This site asks a binder to cover a mostly nonpolar patch of alanine, valine, proline and aromatic side chains while also accommodating the acidic residues around it, whose carboxylates need either water or a polar partner. The target is a carrier domain-containing protein from Alphaproteobacteria, and the sequence used may be just one domain of it.

Target sequence: MASDKGEAEITAWCVAHLAKGLRRPAEKIDPQAKFTRLGVDSAMAVYLVAELEEWLGRELAPELAFEYPTIATLARHLAGEPD

The starting design is a 94-residue minibinder: SSDDIREAIRQFKSSIERIFRLILAMLEEEGEEKRELAVEEQDNFVSDVVDLAERLYEAEEEDEGILRRLWKRLLNLVKRFFRKLRKILNDDDD

Co-folded model of the target and the binder:
Amino acid sequence: MASDKGEAEITAWCVAHLAKGLRRPAEKIDPQAKFTRLGVDSAMAVYLVAELEEWLGRELAPELAFEYPTIATLARHLAGEPD
Amino acid sequence: SSDDIREAIRQFKSSIERIFRLILAMLEEEGEEKRELAVEEQDNFVSDVVDLAERLYEAEEEDEGILRRLWKRLLNLVKRFFRKLRKILNDDDD
């Protein structure tokens, strides 16, 4: 299954997913905020990565959510954008 | 640093309890048979992960590279558990 998700698609997916998991409106999920500020703890960050790898169809290191600690930076990395 | 990794491990132990509450909420919407399978897998996994996390925290390993590798192994075990749970919840062909 090919992964052609771009940065914008991955960002939107993460926002929707965290909104559901945190039981908050999507507009209150700031993709520029660090996960800790959003209330995403360490186990939930690993859960997000596990869900992302299923959706993207590729294996992802779970520590990515700690190395790229915002939705925006994580989505950019996963989309393969240059720094 | 080794201290940063040890603190991350401590915070991770604390966060596991919160994620289990979320898993239980998800299980209320599933059939009783799948729920029982997921709870059994969760019980076995909790025992192993908590034991591993305590051993990693108590190891007092000075080599930051070794501690970082053990931390990544813990994260991968948790991720693998989530994948198993998802398979249980999605395999309802019976």

All structures and binding effects here are computed, and confirming them would take experiments.

At the start, binder helix 1 lies against target D41, S42 and A43, while binder helix 3 runs across target V46, Y47, A50 and P62 and the neighbouring glutamates. Edits always refer to the binder, and each variant is compared with its parent, the best design up to that point.

With K79->R, predicted binding is weaker. In the parent, this helix 3 lysine lies against target A50 and P62, forms a salt bridge with E53 and donates a hydrogen bond to the backbone of L60. The arginine variant cannot be placed reliably on the target. Since the charge is conserved, the shape of the side chain probably matters too, and K79 stays.

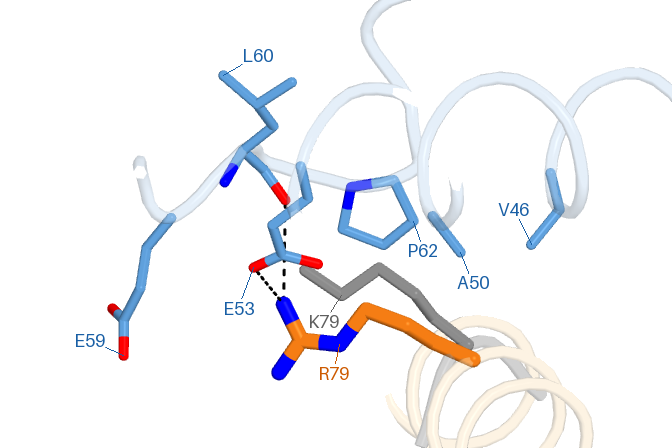
K79->R, with the old side chain in gray, the new one in orange and target residues, including A50, E53, L60 and P62, in blue. Dashes in these pictures mark polar contacts in a single prediction; some don't hold up in repeat predictions, and the text doesn't count them.

K79->N comes out behind in the prediction. No dependable bound arrangement emerges, so the new contacts are unknown. Asparagine can donate hydrogen bonds, but it is neutral and presumably too short to reach both target E53 and the L60 backbone. The parent is unchanged.

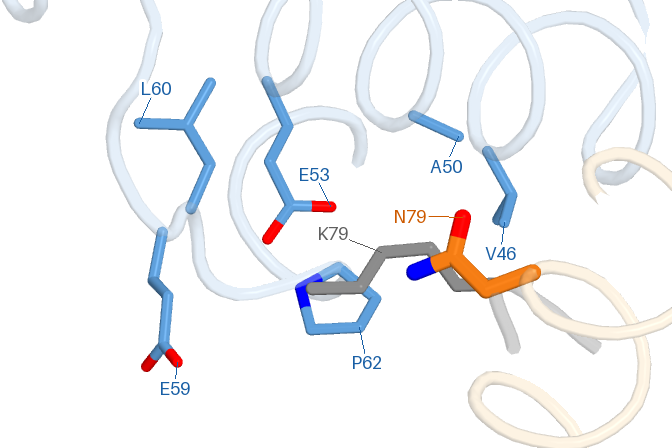
K79->N beside target A50, E53, L60 and P62.

F12->L, in helix 1, brings a predicted gain. Phenylalanine touches target S42 and A43, whereas leucine touches only S42, and elsewhere the salt bridge from binder K72 to target E63 disappears. These contacts do not explain the improvement, although a smaller nonpolar side chain may be easier to fit here. The L12 variant becomes the parent.

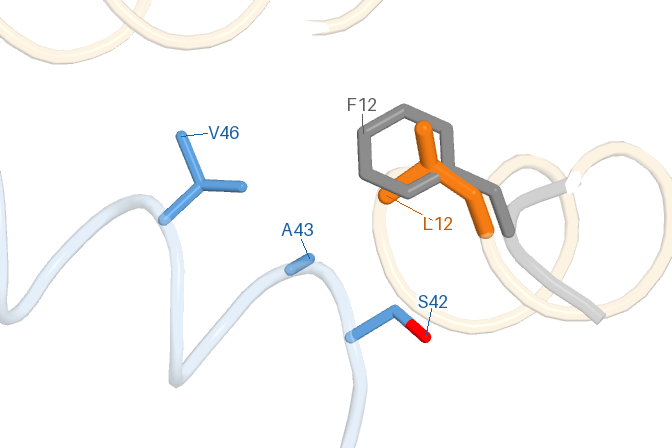
F12->L beside target S42, A43 and V46.

L75->V + K79->N is predicted to be severely damaging. In the parent, L75 of helix 3 rests on target P62, E63 and F66, a turn away from the lysine, and with both shortened the binder has no trustworthy placement. K79->N is already unfavorable alone on the starting design. Valine may add to the harm, but it is never tested separately, and neither edit is kept.

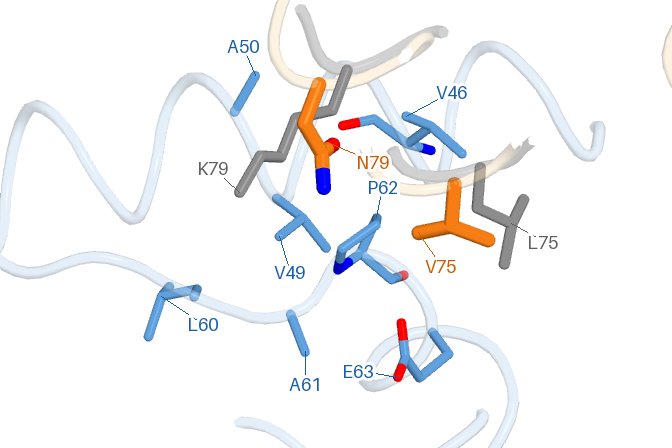
L75->V + K79->N laid onto the parent's pose, with target V46, A50, L60, P62 and E63.

With K79->H, predicted affinity decreases sharply. The parent's lysine, which here also touches target V46, gives way to a ring that is shorter and mostly uncharged, and the modelled complex becomes uncertain. Together with arginine and asparagine, this suggests that the spot between target E53 and L60 suits a slender, flexible chain ending in a compact positive group. Lysine remains.

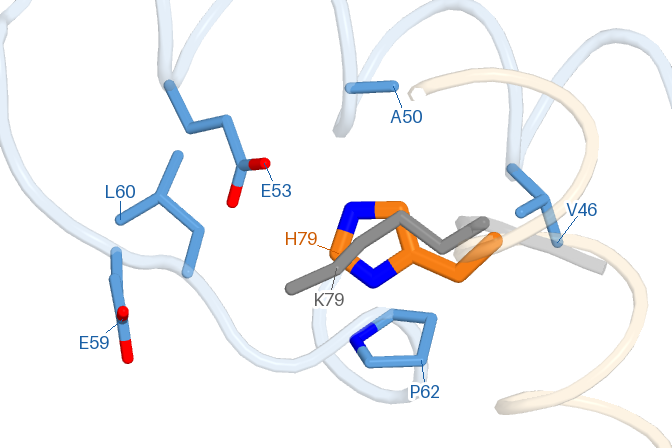
K79->H among target V46, A50, E53, L60 and P62.

L12->F + F82->E produces a large predicted loss. The first edit undoes the earlier gain beside target S42. The second replaces a helix 3 ring that covers target A43, V46 and Y47 with a carboxylate. The variant's position on the target is unresolved. Burying a charge on nonpolar surface is a likely cost, though the reversal may contribute as well, and both edits are dropped.

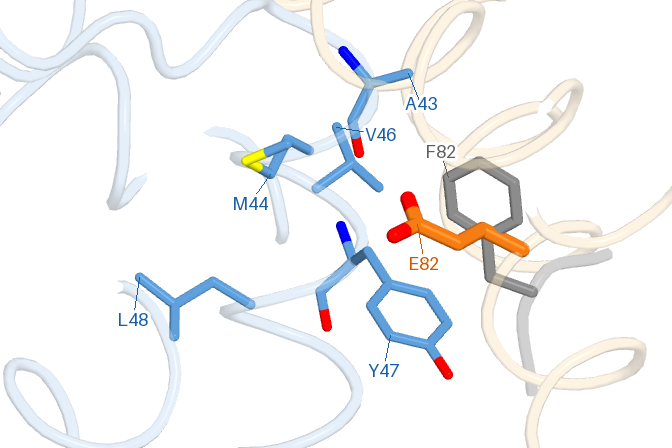
F82->E laid onto the parent's pose, with target A43, V46 and Y47.

K72->D comes out far behind in the prediction. The parent's lysine, in helix 3, leans on target E63, and the aspartate variant yields no convincing complex. The salt bridge here is already absent from the parent, so repulsion between the new carboxylate and E63 is a likelier cause than a lost ion pair. K72 is retained.

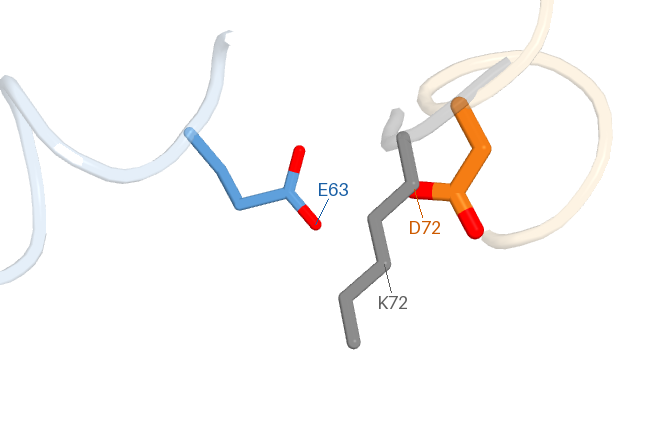
K72->D next to target E63.

With R86->I, predicted binding is much stronger. In the parent, this helix 3 arginine pairs with target E54. Isoleucine gives up that salt bridge and settles against target Y47, A50 and E51. An exposed ion pair often earns little because water competes for both charges, so covering more of the nonpolar patch is plausibly the better trade. I86 is carried forward.

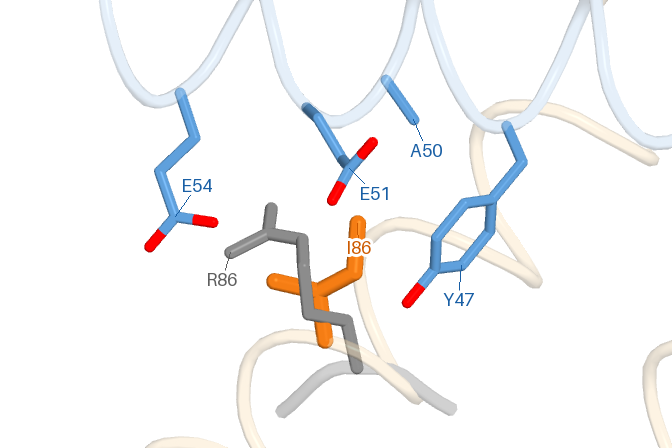
R86->I with target Y47, A50, E51 and E54.

S15->A is predicted to be damaging. This helix 1 serine touches target D41, and alanine keeps that contact while adding A43. Removing a hydroxyl near a carboxylate could carry a cost, but the contacts themselves offer no clear reason for the loss. The parent keeps its serine.

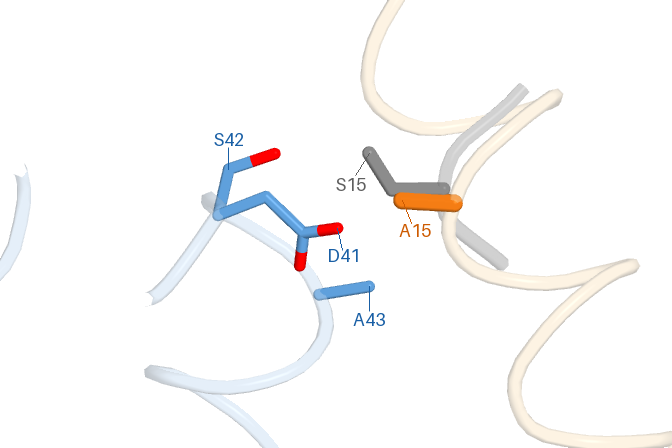
S15->A beside target D41, S42 and A43.

F82->I lowers predicted affinity. Isoleucine still meets target V46 and Y47 but lacks the ring's contact with A43. The effect also spreads, as binder L12 loses the contact it has with target A43 in this parent and binder I86 loses target A50. Nonpolar character alone seems insufficient, and the broad ring may help seat both helices. F82 stays.

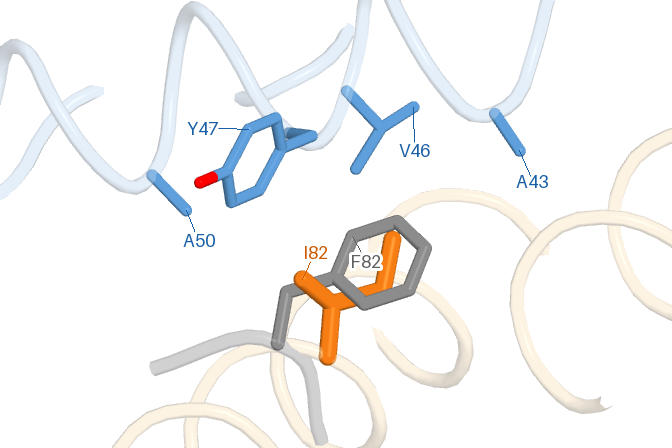
F82->I with target A43, V46, Y47 and A50.

For S15->A + R83->K, predicted binding is weaker. Alanine touches target D41 as serine does. In helix 3, R83 lies along target A50, E53 and E54 and pairs with E53, while lysine pairs with both glutamates but no longer packs against E54. Binder K79 also loses its packing against target E53. The added salt bridge does not rescue the variant, but S15->A is unfavorable alone on this parent, so the lysine's own effect is unclear. Neither edit is adopted.

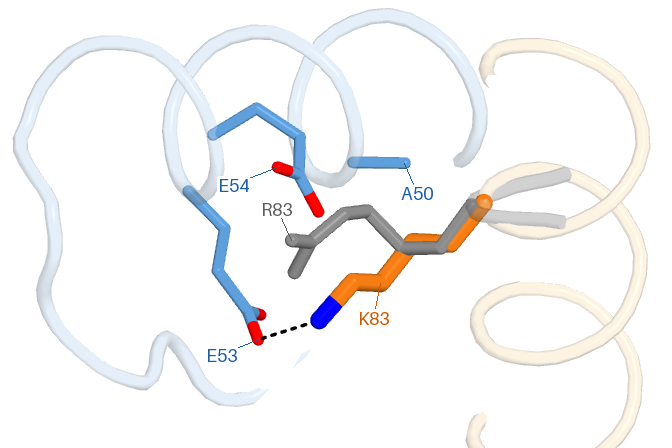
R83->K facing target A50, E53 and E54.

I19->L comes out ahead in the prediction. Both isomers touch target A43 from helix 1, but leucine exchanges a contact with M44 for one with Y47. Elsewhere, binder K79 loses touch with target V46. Moving the branch farther from the backbone probably lets this residue join binder F82 and I86 around the tyrosine, and leucine is also generally more comfortable in a helix. This variant is the new parent.

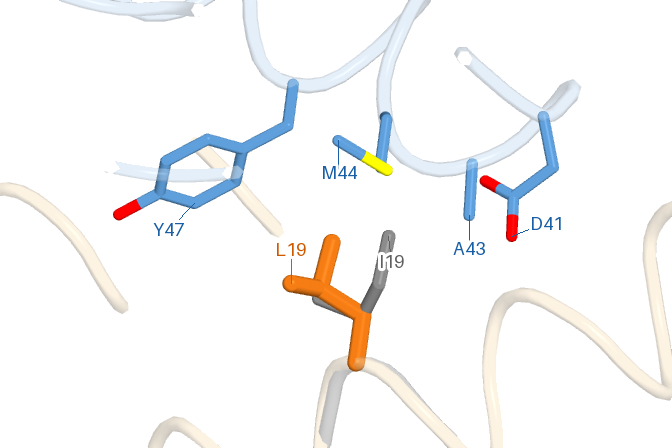
I19->L with target D41, A43, M44 and Y47.

N76->D gives a predicted loss. The helix 3 asparagine rests on target P62, which aspartate only grazes. Binder K79 regains target V46 and binder R80 forms a salt bridge with target E59, yet these do not compensate. A negative charge is plausibly unwelcome so near the target's glutamates, and N76 is kept.

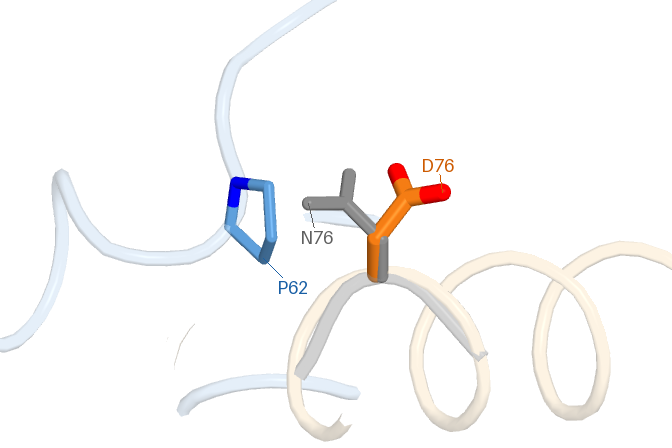
N76->D next to target P62.

With I86->V, predicted affinity decreases greatly. Isoleucine spans target Y47, A50 and E51, whereas valine reaches only Y47, and binder I23 also loses its contact with that tyrosine. Both side chains are branched and nonpolar and differ by just one carbon, which points to reach as the important property. I86 remains in place.

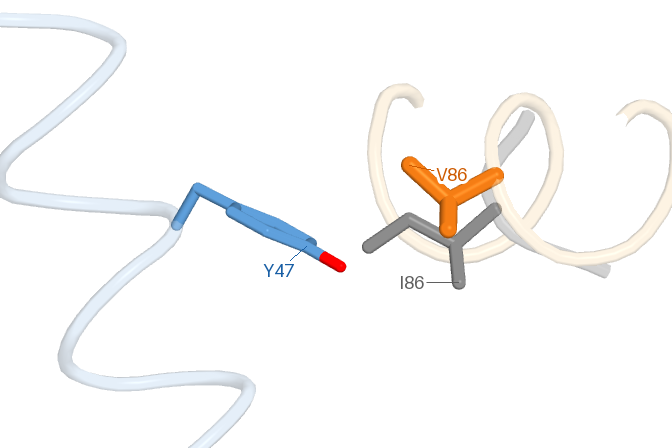
I86->V beside target Y47, with the parent laid onto the variant's pose.

L19->R is predicted to be damaging. Arginine maintains the contact with target Y47 but gives up the one with A43. Both isoleucine and leucine touch that alanine, so a compact nonpolar side chain appears to fit this spot better than a long charged one. The parent retains L19.

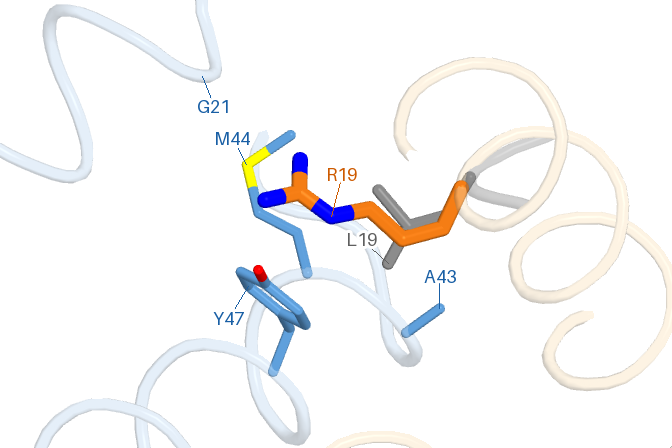
L19->R with target G21, A43, M44 and Y47.

K72->H is predicted to be tolerated, with essentially no change. The lysine only brushes target E63 in this parent, while histidine lies against it and forms a hydrogen bond. Set beside the aspartate result, this suggests that the position can do without a full positive charge but is sensitive to a negative one. With no clear gain, K72 stays.

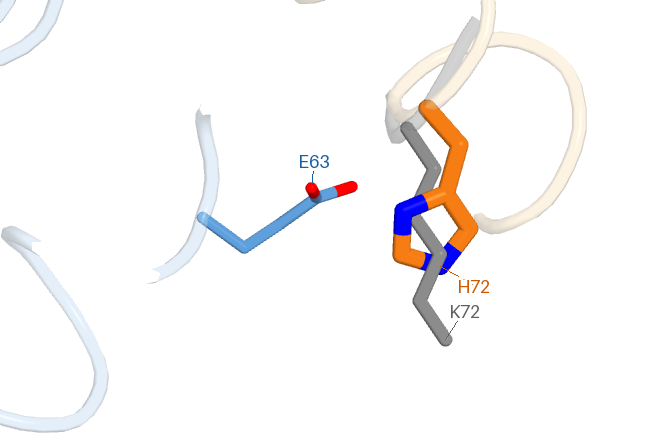
K72->H next to target E63.

With S15->A + L22->V, predicted affinity increases. In this parent, serine touches target D41 and A43 and hydrogen-bonds to the A43 backbone, and alanine preserves the packing without the bond. Binder position 22, also in helix 1, makes no lasting contact with the target as either leucine or valine, so the contacts leave the gain unexplained. S15->A alone is unfavorable on an earlier parent, and either V22 or the L19 acquired since then may alter how the helix sits. The edits are carried forward together, with neither credited alone.

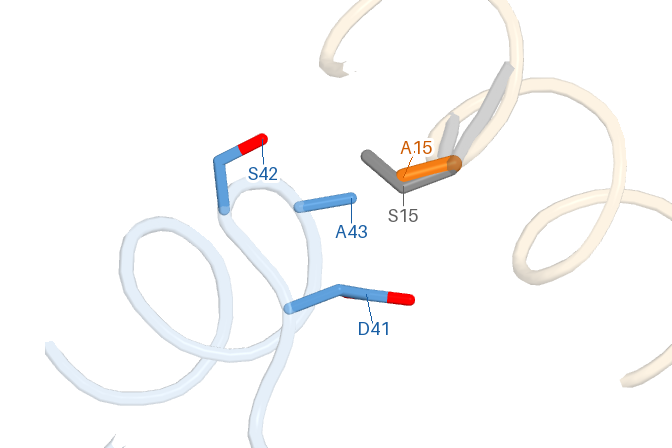
S15->A with target D41, S42 and A43.

L77->K leaves predicted binding about the same. Neither side chain engages the target in any sustained way from this helix 3 position. A positive charge added away from the interface seems to do little, even against an acidic site, and the edit is not taken up.

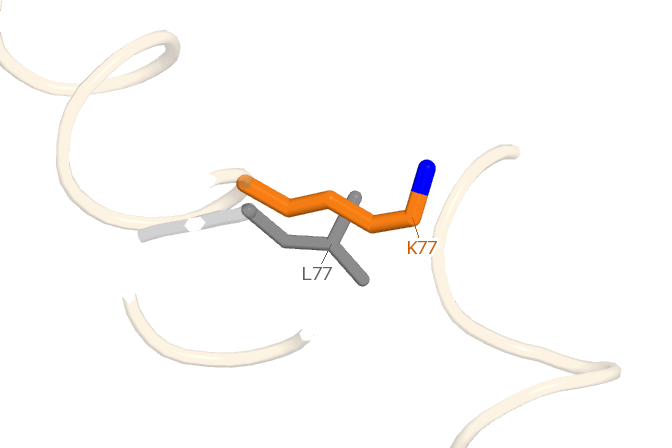
L77->K, with no target residue near enough to be drawn.

W71->R comes out behind in the prediction. The helix 3 tryptophan has no persistent target contact, and arginine merely skims target F66. Binder K72 and K79 gain contacts with target E63 and V46 respectively, so the interface does not account for the loss. The large ring may support the binder's own fold, and W71 is retained.

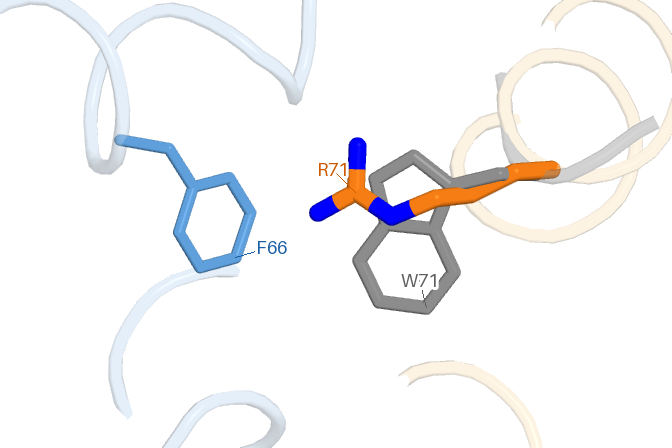
W71->R near target F66.

The best design overall carries F12->L + S15->A + I19->L + L22->V + R86->I. Its predicted binding is much stronger than that of the starting design, and its interface is modelled with confidence.

Final sequence: SSDDIREAIRQLKSAIERLFRVILAMLEEEGEEKRELAVEEQDNFVSDVVDLAERLYEAEEEDEGILRRLWKRLLNLVKRFFRKLIKILNDDDD

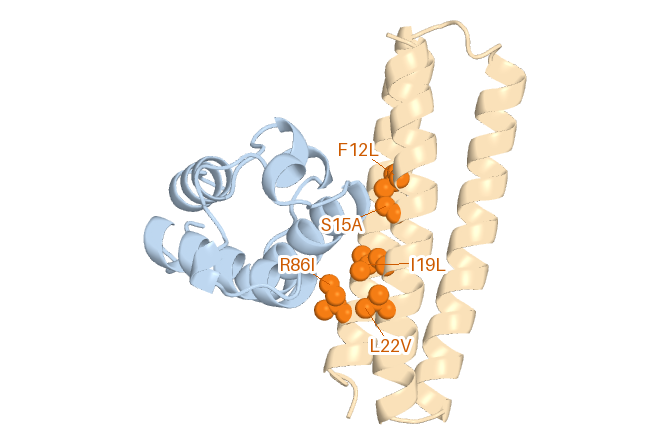
The whole final complex, with the target in pale blue, the binder in pale orange and the side chains that differ from the start as orange spheres.

The predictions favor a binder that covers target A43, V46, Y47 and A50 with closely fitting nonpolar side chains. On helix 3, that means a phenylalanine ring at 82 and the reach of isoleucine at 86, alongside V78. On helix 1, it means leucine at 12 and 19, with I23 also meeting the target's tyrosine. Alanine at 15 is favored only in the design that also has L19 and V22.

Around that core, the predictions favor lysine specifically at binder position 79, where it reaches both target E53 and the L60 backbone, and neutral asparagine at 76 against target P62. The best design also keeps binder L75 on target P62, E63 and F66, binder R18 paired with target D41, and binder R83 paired with target E53 and E54, although no variant isolates their contributions. Binder position 72 accepts lysine or histidine, and W71 is worth keeping despite its lack of steady contact. The changes to avoid, on these predictions, are acidic side chains at 72 and 76, charges facing the nonpolar patch, and smaller side chains at 82 and 86.